Side-chain changes in a minibinder modelled against ISCU

The starting design was an 87-residue helical minibinder that lay with its second and third helices against the strands and adjoining loops of the iron-sulfur cluster assembly enzyme ISCU. All structures and all statements about binding here came from computation rather than from experiment.

Target sequence: VIEHYESPRNVGSLDKNDDNVGTGIVGAPACGDVMKLQVKVDENGRIIDAKFKTFGCASAIASSSLATEWVKGKMVNEAGAIKNQQIADELKLPPVKLHCSMLAEDAIQAALNDLKTKQKKKSTPK

Starting binder sequence: SNYIVESLTEEFKRMLKEAVKNPENKEFIAELFEKLSKVFTKMVRARLIELGIEDEEEREEMFEKIMLEIYEYMFDVYDEYEEEKNQ

The two are predicted to dock like this:
Amino acid sequence: VIEHYESPRNVGSLDKNDDNVGTGIVGAPACGDVMKLQVKVDENGRIIDAKFKTFGCASAIASSSLATEWVKGKMVNEAGAIKNQQIADELKLPPVKLHCSMLAEDAIQAALNDLKTKQKKKSTPK
Amino acid sequence: SNYIVESLTEEFKRMLKEAVKNPENKEFIAELFEKLSKVFTKMVRARLIELGIEDEEEREEMFEKIMLEIYEYMFDVYDEYEEEKNQ
Repeated sequence: VIEHYESPRNVGSLDKNDDNVGTGIVGAPACGDVMKLQVKVDENGRIIDAKFKTFGCASAIASSSLATEWVKGKMVNEAGAIKNQQIADELKLPPVKLHCSMLAEDAIQAALNDLKTKQKKKSTPK
Repeated sequence: SNYIVESLTEEFKRMLKEAVKNPENKEFIAELFEKLSKVFTKMVRARLIELGIEDEEEREEMFEKIMLEIYEYMFDVYDEYEEEKNQ
């Protein structure tokens, strides 16, 4: 728990133009947090890498760090089942910081949706 | 209405670009961008009202499109800055 606050994991970027990378960019207008979360999948739909960058508070960074760690090794459908409440509980987020876990869930969903869009283009070549 | 989204997006991208030209801001660019995202949220909404977008649902849809473009640009600028810093 504390490690995600002090030593965030998976800070960085993946190639957004890679067909096997999904990129989600989300923001929380009220607090100013902005999050980019990226996942890379293998041919079977398993997430083999995940990276994030965040402009935000420590709780937003910790939420992104935990989210990227949790999605690694999961199938995309398993990663899509991660809910903000699970993140908030693991990090013991106080009520005023619950939006950080919601943003992390939204970032995962955005990244998976981006990946789904890219896969549709590959699966329907003419 | 699409021209409004494009016009405001470019206006705010220009403001962001000007903010990062200040050498003092480059030292704290992540903190600057957190603050600017909050300020830009208020400004974009105010500009849409000023431009006569009276329907709340339409205004919010346009707001979300504009902010997504601004967020993406922020990360593009941040990545460029990080590359320069590591030289």

On the binder's second helix, Ala30 and Phe33 rested on the target's Phe55, and Glu34 lay against Gly56, close to the target's Asp33. Further along, Ser37 hydrogen-bonded to the backbone of Gly32 and Thr41 touched Pro29. The third helix laid Leu68, Tyr71, Glu72, Phe75 and Tyr78 across the target's strands, from Ile25 to Phe55, while its Glu72, Asp76 and Asp79 formed salt bridges among the target's Lys16, Lys36 and Lys53. Each mutant was made from the best design so far, called the parent, and compared with it.

The first mutant had methionine in place of Lys38, on the second helix, and tyrosine in place of Phe63, on the third. Predicted binding was essentially unchanged. Lys38 had only grazed the target from Pro29 to Gly32, and the methionine settled more closely on Cys31 and Gly32. Tyr63, like the phenylalanine, made only marginal contact with the target's Pro29. The added packing brought the pair no evident benefit, and the starting design remained the parent.

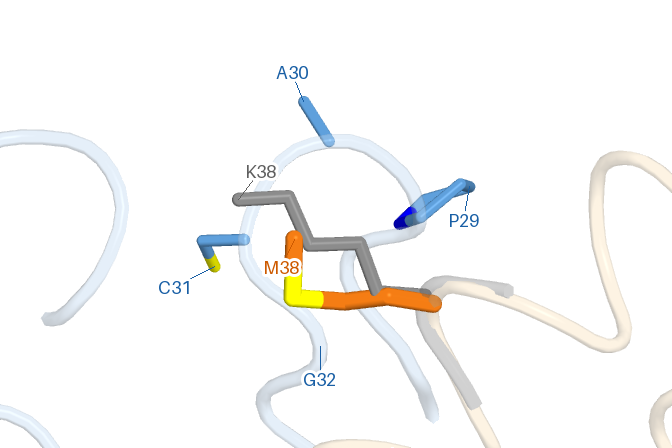
Methionine in place of Lys38 near the target's Pro29, Ala30, Cys31 and Gly32, with the old side chain gray, the new one orange and target residues blue. Each close-up shows one of several predicted models, with close polar atoms joined by dashes; the text follows the consensus of the predictions, so the two can differ.

With valine in place of Thr9 and glutamine in place of Leu68, predicted affinity increased. Position 9, on the first helix, had no lasting contact with the target in either form. Leu68 had packed against the target's Ile25, whereas the glutamine hydrogen-bonded to that residue's backbone. An amide suits exposed strand backbone because it can both donate and accept hydrogen bonds. The new bond was the likelier source of the gain, although an indirect effect of the valine could not be excluded. Both changes were carried forward.

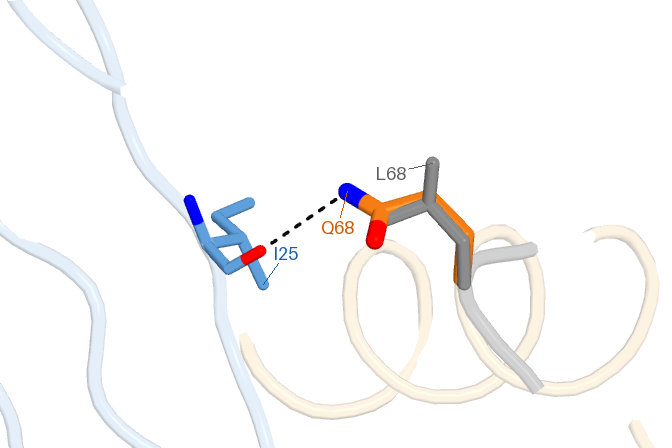
Glutamine in place of Leu68, beside the target's Ile25.

A mutant with tryptophan in place of Ala30 and tyrosine in place of Phe33, both on the second helix, came out behind in the prediction. The alanine had only brushed the target's Phe55 in this parent, while the tryptophan covered Thr54 and Phe55, and Tyr33 stayed on Phe55. However, the binder's Glu34 lost its packing on Phe55 and Gly56. The extra bulk may have displaced this part of the helix, though neither change was tested alone.

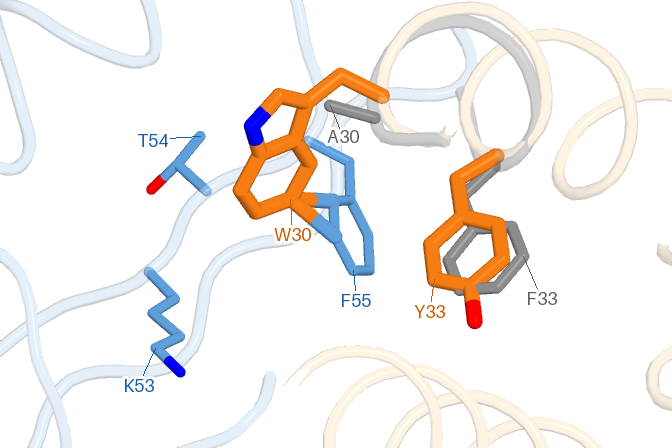
Tryptophan in place of Ala30 and tyrosine in place of Phe33, with the target's Lys53, Thr54 and Phe55.

Placing aspartate at Glu34 and glutamine at Glu72 weakened predicted binding. The shorter Asp34 still held a negative charge near the target's Asp33, and it kept contact with Phe55 but no longer reached Gly56. On the third helix, Gln72 packed on the target's Ile25 as the glutamate had, and Tyr71 gained contact there too. Losing packing without relieving the repulsion was a plausible cost, but removing the charge at position 72 might also have mattered.

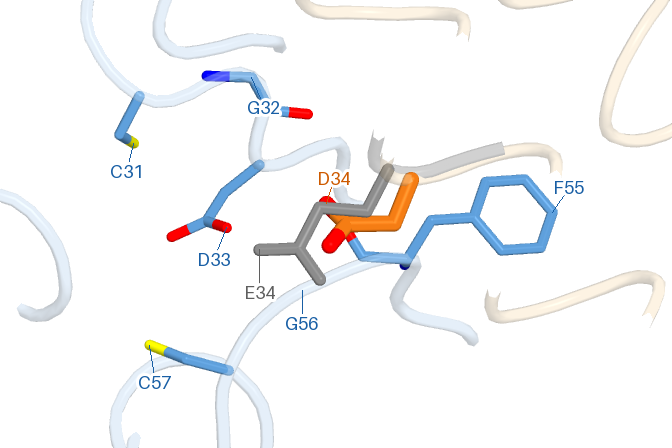
Aspartate in place of Glu34, with the target's Cys31, Gly32, Asp33, Phe55, Gly56 and Cys57.

Tyrosine in place of Phe33, combined with glutamate in place of Gln68, was predicted to destabilize the complex severely. In the parent, these positions had packed on the target's Phe55 and bonded to the backbone of its Ile25, respectively. The mutant could not be placed reliably, so its contacts were unknown. Glutamate cannot ordinarily donate a hydrogen bond as glutamine can, which may have mattered, but the tyrosine had also appeared in an earlier setback and remained suspect.

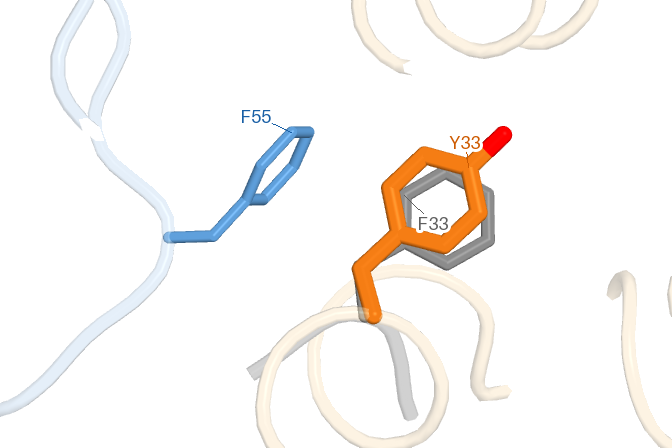
Tyrosine in place of Phe33, next to the target's Phe55.

Predicted affinity decreased with tryptophan in place of Thr41. The threonine, on the second helix, had rested on the target's loop residue Pro29, but the tryptophan found no stable contact. The effects reached along the helix: the binder's Phe33 and Glu34 came off Phe55, its Ile29 moved onto that ring, and Glu34 shifted from the target's Asp33 toward Cys31. The large indole apparently could not be accommodated beside the loop without repositioning the binder.

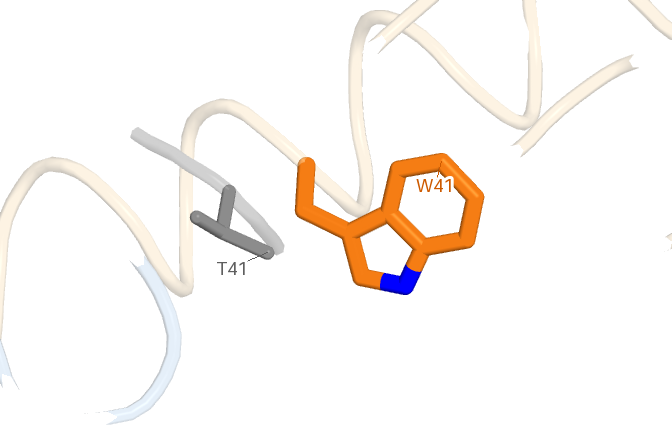
Tryptophan in place of Thr41, with the old binder laid onto the new pose and no target residue near enough to be drawn.

The next mutant carried tyrosine in place of Ser37 and phenylalanine in place of Glu72, and its predicted binding was much weaker. Ser37 had sat against the target's Gly32 and bonded to its backbone, while Glu72 had lain on Ile25. No dependable arrangement of the complex emerged. A serine so close to the target's main chain probably left little room for a ring, although the phenylalanine could have contributed as well.

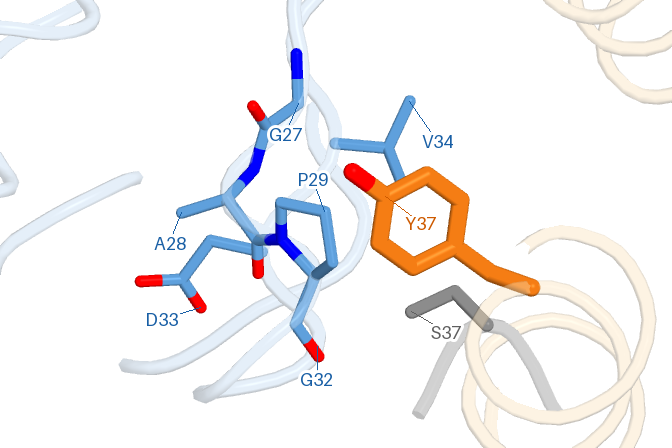
Tyrosine in place of Ser37, with the target's Gly27, Ala28, Pro29, Gly32, Asp33 and Val34.

Asparagine in place of Asp76, on the third helix, came out behind the parent in the prediction. The aspartate had formed a salt bridge with Lys16, in a target loop, and the asparagine made no persistent contact. Because the two side chains are almost the same size, the comparison suggested that the negative charge was what mattered here.

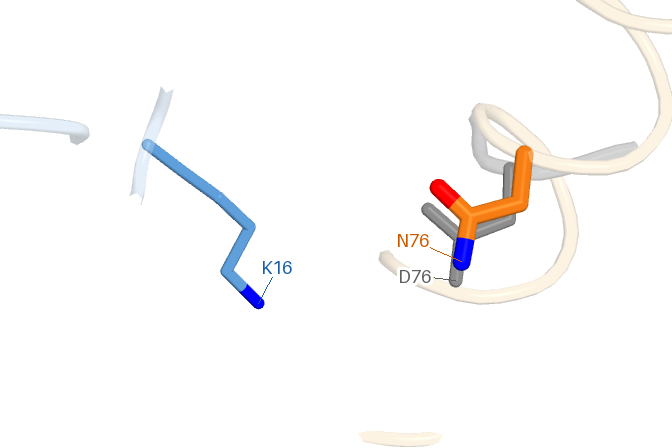
Asparagine in place of Asp76, with the target's Lys16.

When isoleucine was put in place of both Phe33 and Lys38, predicted affinity decreased. Ile33 retained the contact with the target's Phe55, and Ile38 packed on Cys31 and Gly32, which the lysine had scarcely reached. Between them, the binder's Glu34 lost contact with Phe55. As with methionine, closer hydrophobic packing at position 38 came with no overall gain, but the loss could not be assigned to either isoleucine.

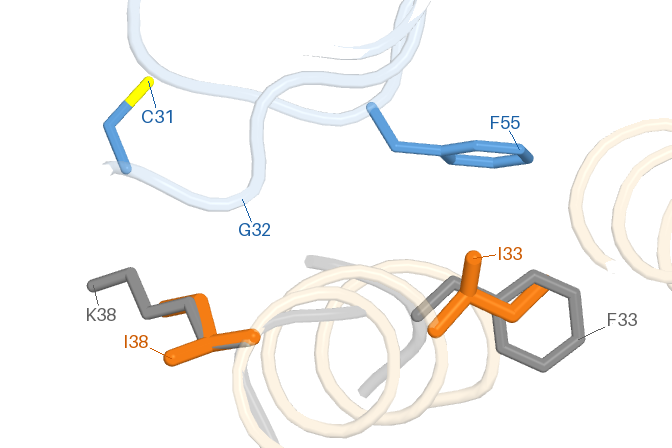
Isoleucine in place of both Lys38 and Phe33, with the target's Cys31, Gly32 and Phe55.

Glycine in place of Met74 and phenylalanine in place of Glu83, both on the third helix, put the mutant far behind in the prediction. Met74 had made only a glancing contact with the target's Phe55, which disappeared, and position 83 stayed clear of the target throughout. The binder's Glu34 also left Phe55, while Tyr71 gained contact with the target's Ile25. These small shifts did not explain so large a loss. Glycine favors helices poorly and may have loosened the one bearing much of the interface.

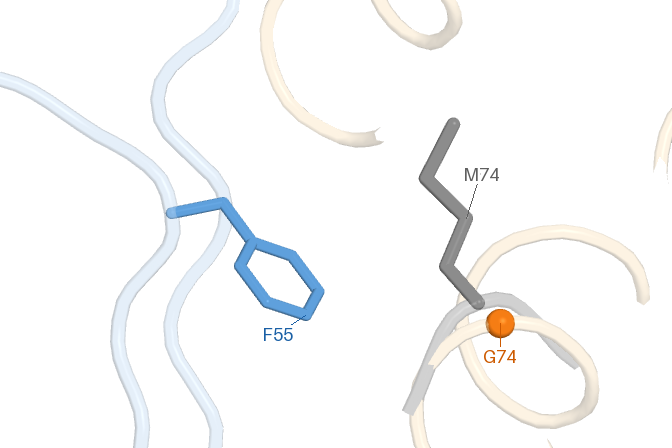
Glycine in place of Met74, near the target's Phe55.

With methionine in place of Gln68, predicted binding was weaker. The hydrogen bond to the backbone of the target's Ile25 gave way to plain packing, much as with the original leucine. The binder's Tyr71 gained contact with Ile25, and its Ser37 lost packing on Gly32. This single change supported the inference that position 68 was better served by a neutral hydrogen-bonding group than by a hydrophobic one.

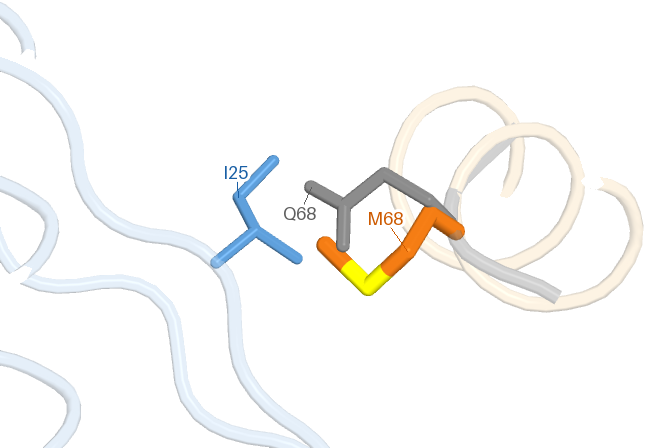
Methionine in place of Gln68, beside the target's Ile25.

Histidine in place of Glu34 was predicted to stabilize the complex greatly. The glutamate had packed on the target's Phe55 and Gly56 while holding its charge close to Asp33. Histidine kept that packing, extended it to Gly32, and hydrogen-bonded to both Asp33 and the backbone of Cys31. Replacing a like-charge encounter with a hydrogen bond probably explained much of the gain, and this was consistent with the earlier aspartate, which had left the repulsion intact. This mutant became the parent.

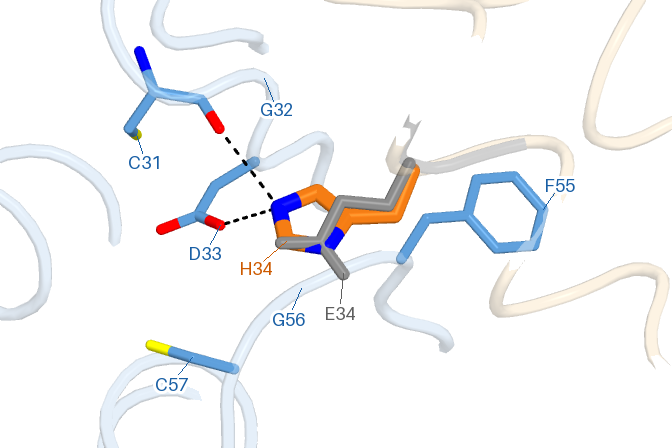
Histidine in place of Glu34, with the target's Cys31, Gly32, Asp33, Phe55, Gly56 and Cys57.

Glutamine in place of Ser37 lowered predicted affinity. The longer side chain still touched the target's Gly32 and also reached Val34, but its hydrogen bond moved from the backbone of Gly32 to that of Ala28. Together with the tyrosine mutant, this suggested that the site favored a small residue able to bond at short range, and that a broader footprint did not compensate.

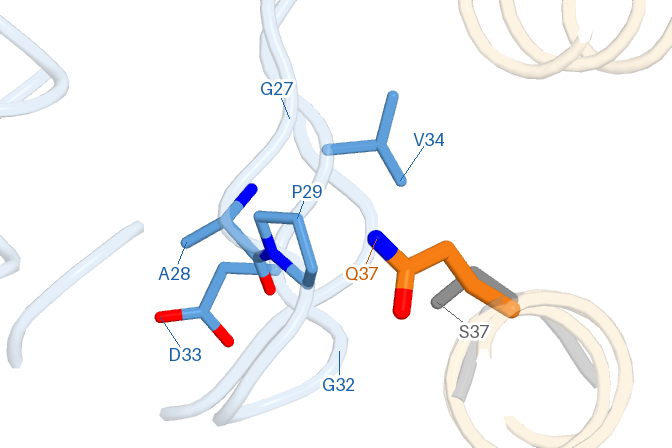
Glutamine in place of Ser37, with the target's Gly27, Ala28, Pro29, Gly32, Asp33 and Val34.

A mutant with isoleucine in place of Phe33 and glutamate in place of Asp76 came out ahead in the prediction. Ile33 preserved the packing on the target's Phe55, and Glu76 preserved the salt bridge to Lys16. The target's Lys53 actually lost its contact with the binder's Tyr78 and a salt bridge with Glu82, so the contacts did not account for the improvement. Glutamate's longer reach and greater helix propensity may have helped. Ile33 had earlier been part of a mutant that fell behind, with a different partner and parent, so its own contribution remained unclear. Both changes were retained.

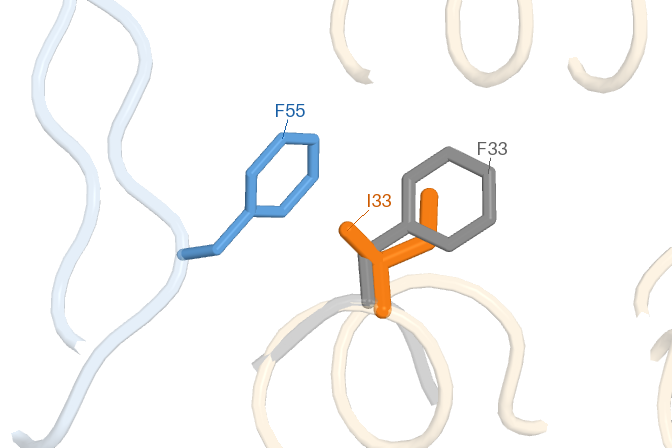
Isoleucine in place of Phe33, against the target's Phe55.

Predicted affinity fell sharply with tryptophan in place of Glu72 and leucine in place of Asp79. These third-helix residues had packed on the target's Ile25 and paired with its Lys53, respectively, and without them the modelled placement was too uncertain to interpret. Leucine could not have kept the salt bridge, and the indole may have crowded the strand. Both changes also removed negative charge from a helix facing several target lysines.

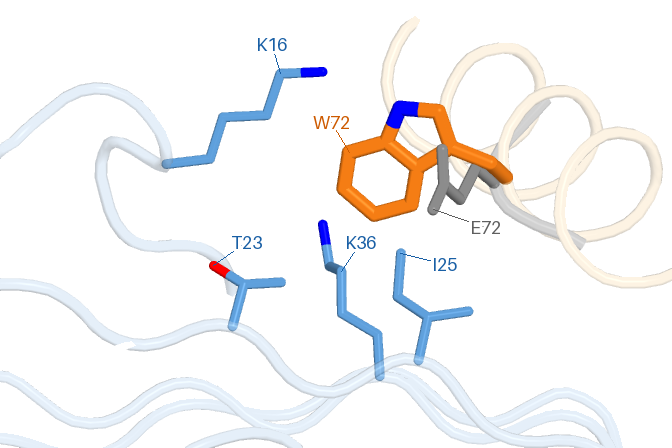
Tryptophan in place of Glu72, with the mutant laid onto the parent's pose near the target's Lys16, Thr23, Ile25 and Lys36.

Aspartate in place of Lys38, together with lysine in place of Phe75, also left predicted binding far weaker. Lys38 had touched the target's Cys31 in this parent, while Phe75 had lain centrally on the strands, against Ile25, Val34, Met35, Lys36, Lys53 and Phe55. Again no trustworthy model of the complex was obtained. Replacing that ring with a positive charge between target lysines seemed the likelier cause, although the aspartate was not tested separately.

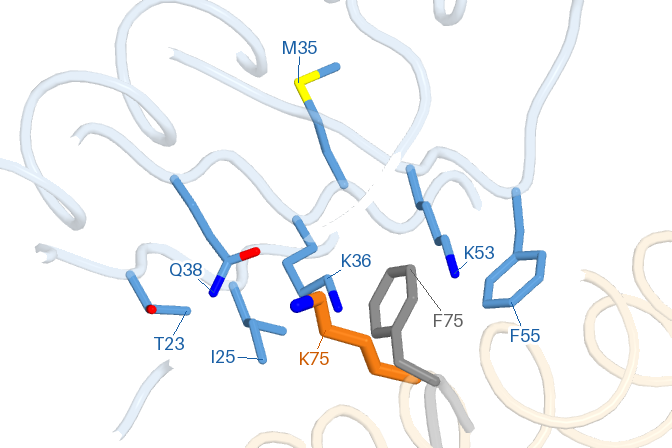
Lysine in place of Phe75, with the mutant laid onto the parent's pose near the target's Ile25, Met35, Lys36, Lys53 and Phe55.

Phenylalanine in place of Tyr78, on the third helix, made no appreciable difference to predicted affinity. The ring stayed on the target's Phe55 and additionally touched Lys53. The hydroxyl therefore appeared dispensable, and the parent was kept.

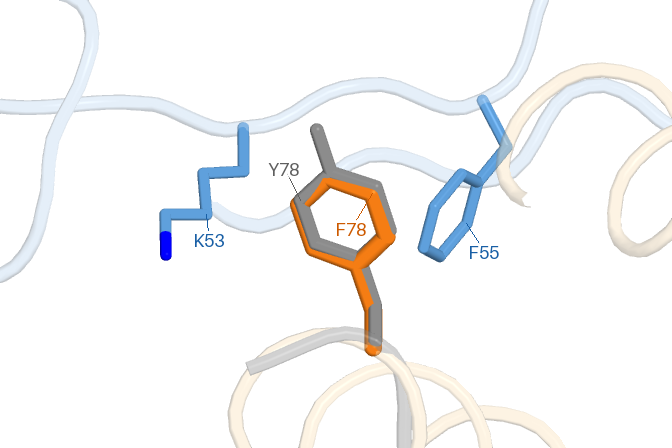
Phenylalanine in place of Tyr78, with the target's Lys53 and Phe55.

The best design overall thus had valine in place of Thr9, isoleucine in place of Phe33, histidine in place of Glu34, glutamine in place of Leu68 and glutamate in place of Asp76. Its interface was modelled with confidence, and its predicted binding was far stronger than that of the starting design.

Final binder sequence: SNYIVESLVEEFKRMLKEAVKNPENKEFIAELIHKLSKVFTKMVRARLIELGIEDEEEREEMFEKIMQEIYEYMFEVYDEYEEEKNQ

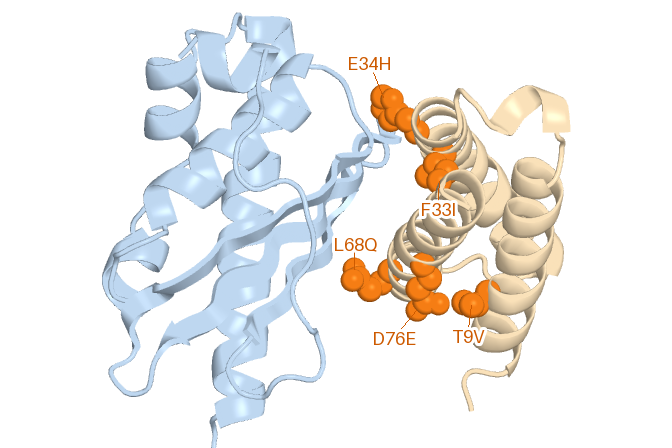
The whole final complex, with the target pale blue, the binder pale orange and the side chains that differ from the start as orange spheres.

The predictions favored a binder that covered the target's strands with nonpolar surface and met the surrounding backbone and charges with matching polar groups. The binder's Tyr71 and Phe75 supplied the central packing, while a hydrophobic residue at position 33 and either aromatic ring tried at 78 covered the target's Phe55. The clearest preference was for histidine at binder position 34, bonding to the target's Asp33 and Cys31 backbone. Also favored were serine at 37 against the target's Gly32, glutamine at 68 for the backbone of Ile25, and an acid at 76 for Lys16. The acids at binder positions 72 and 79 seemed worth keeping, though they were changed only in pairs.

The predictions argued against an acid beside the target's Asp33, a longer side chain at binder position 37, a bulky ring at 41 and loss of the charge at 76. Less certainly, since the evidence came from paired changes, they disfavored large rings at 30 or 72, tyrosine at 33, glutamate at 68, glycine within the third helix and a positive charge in place of Phe75.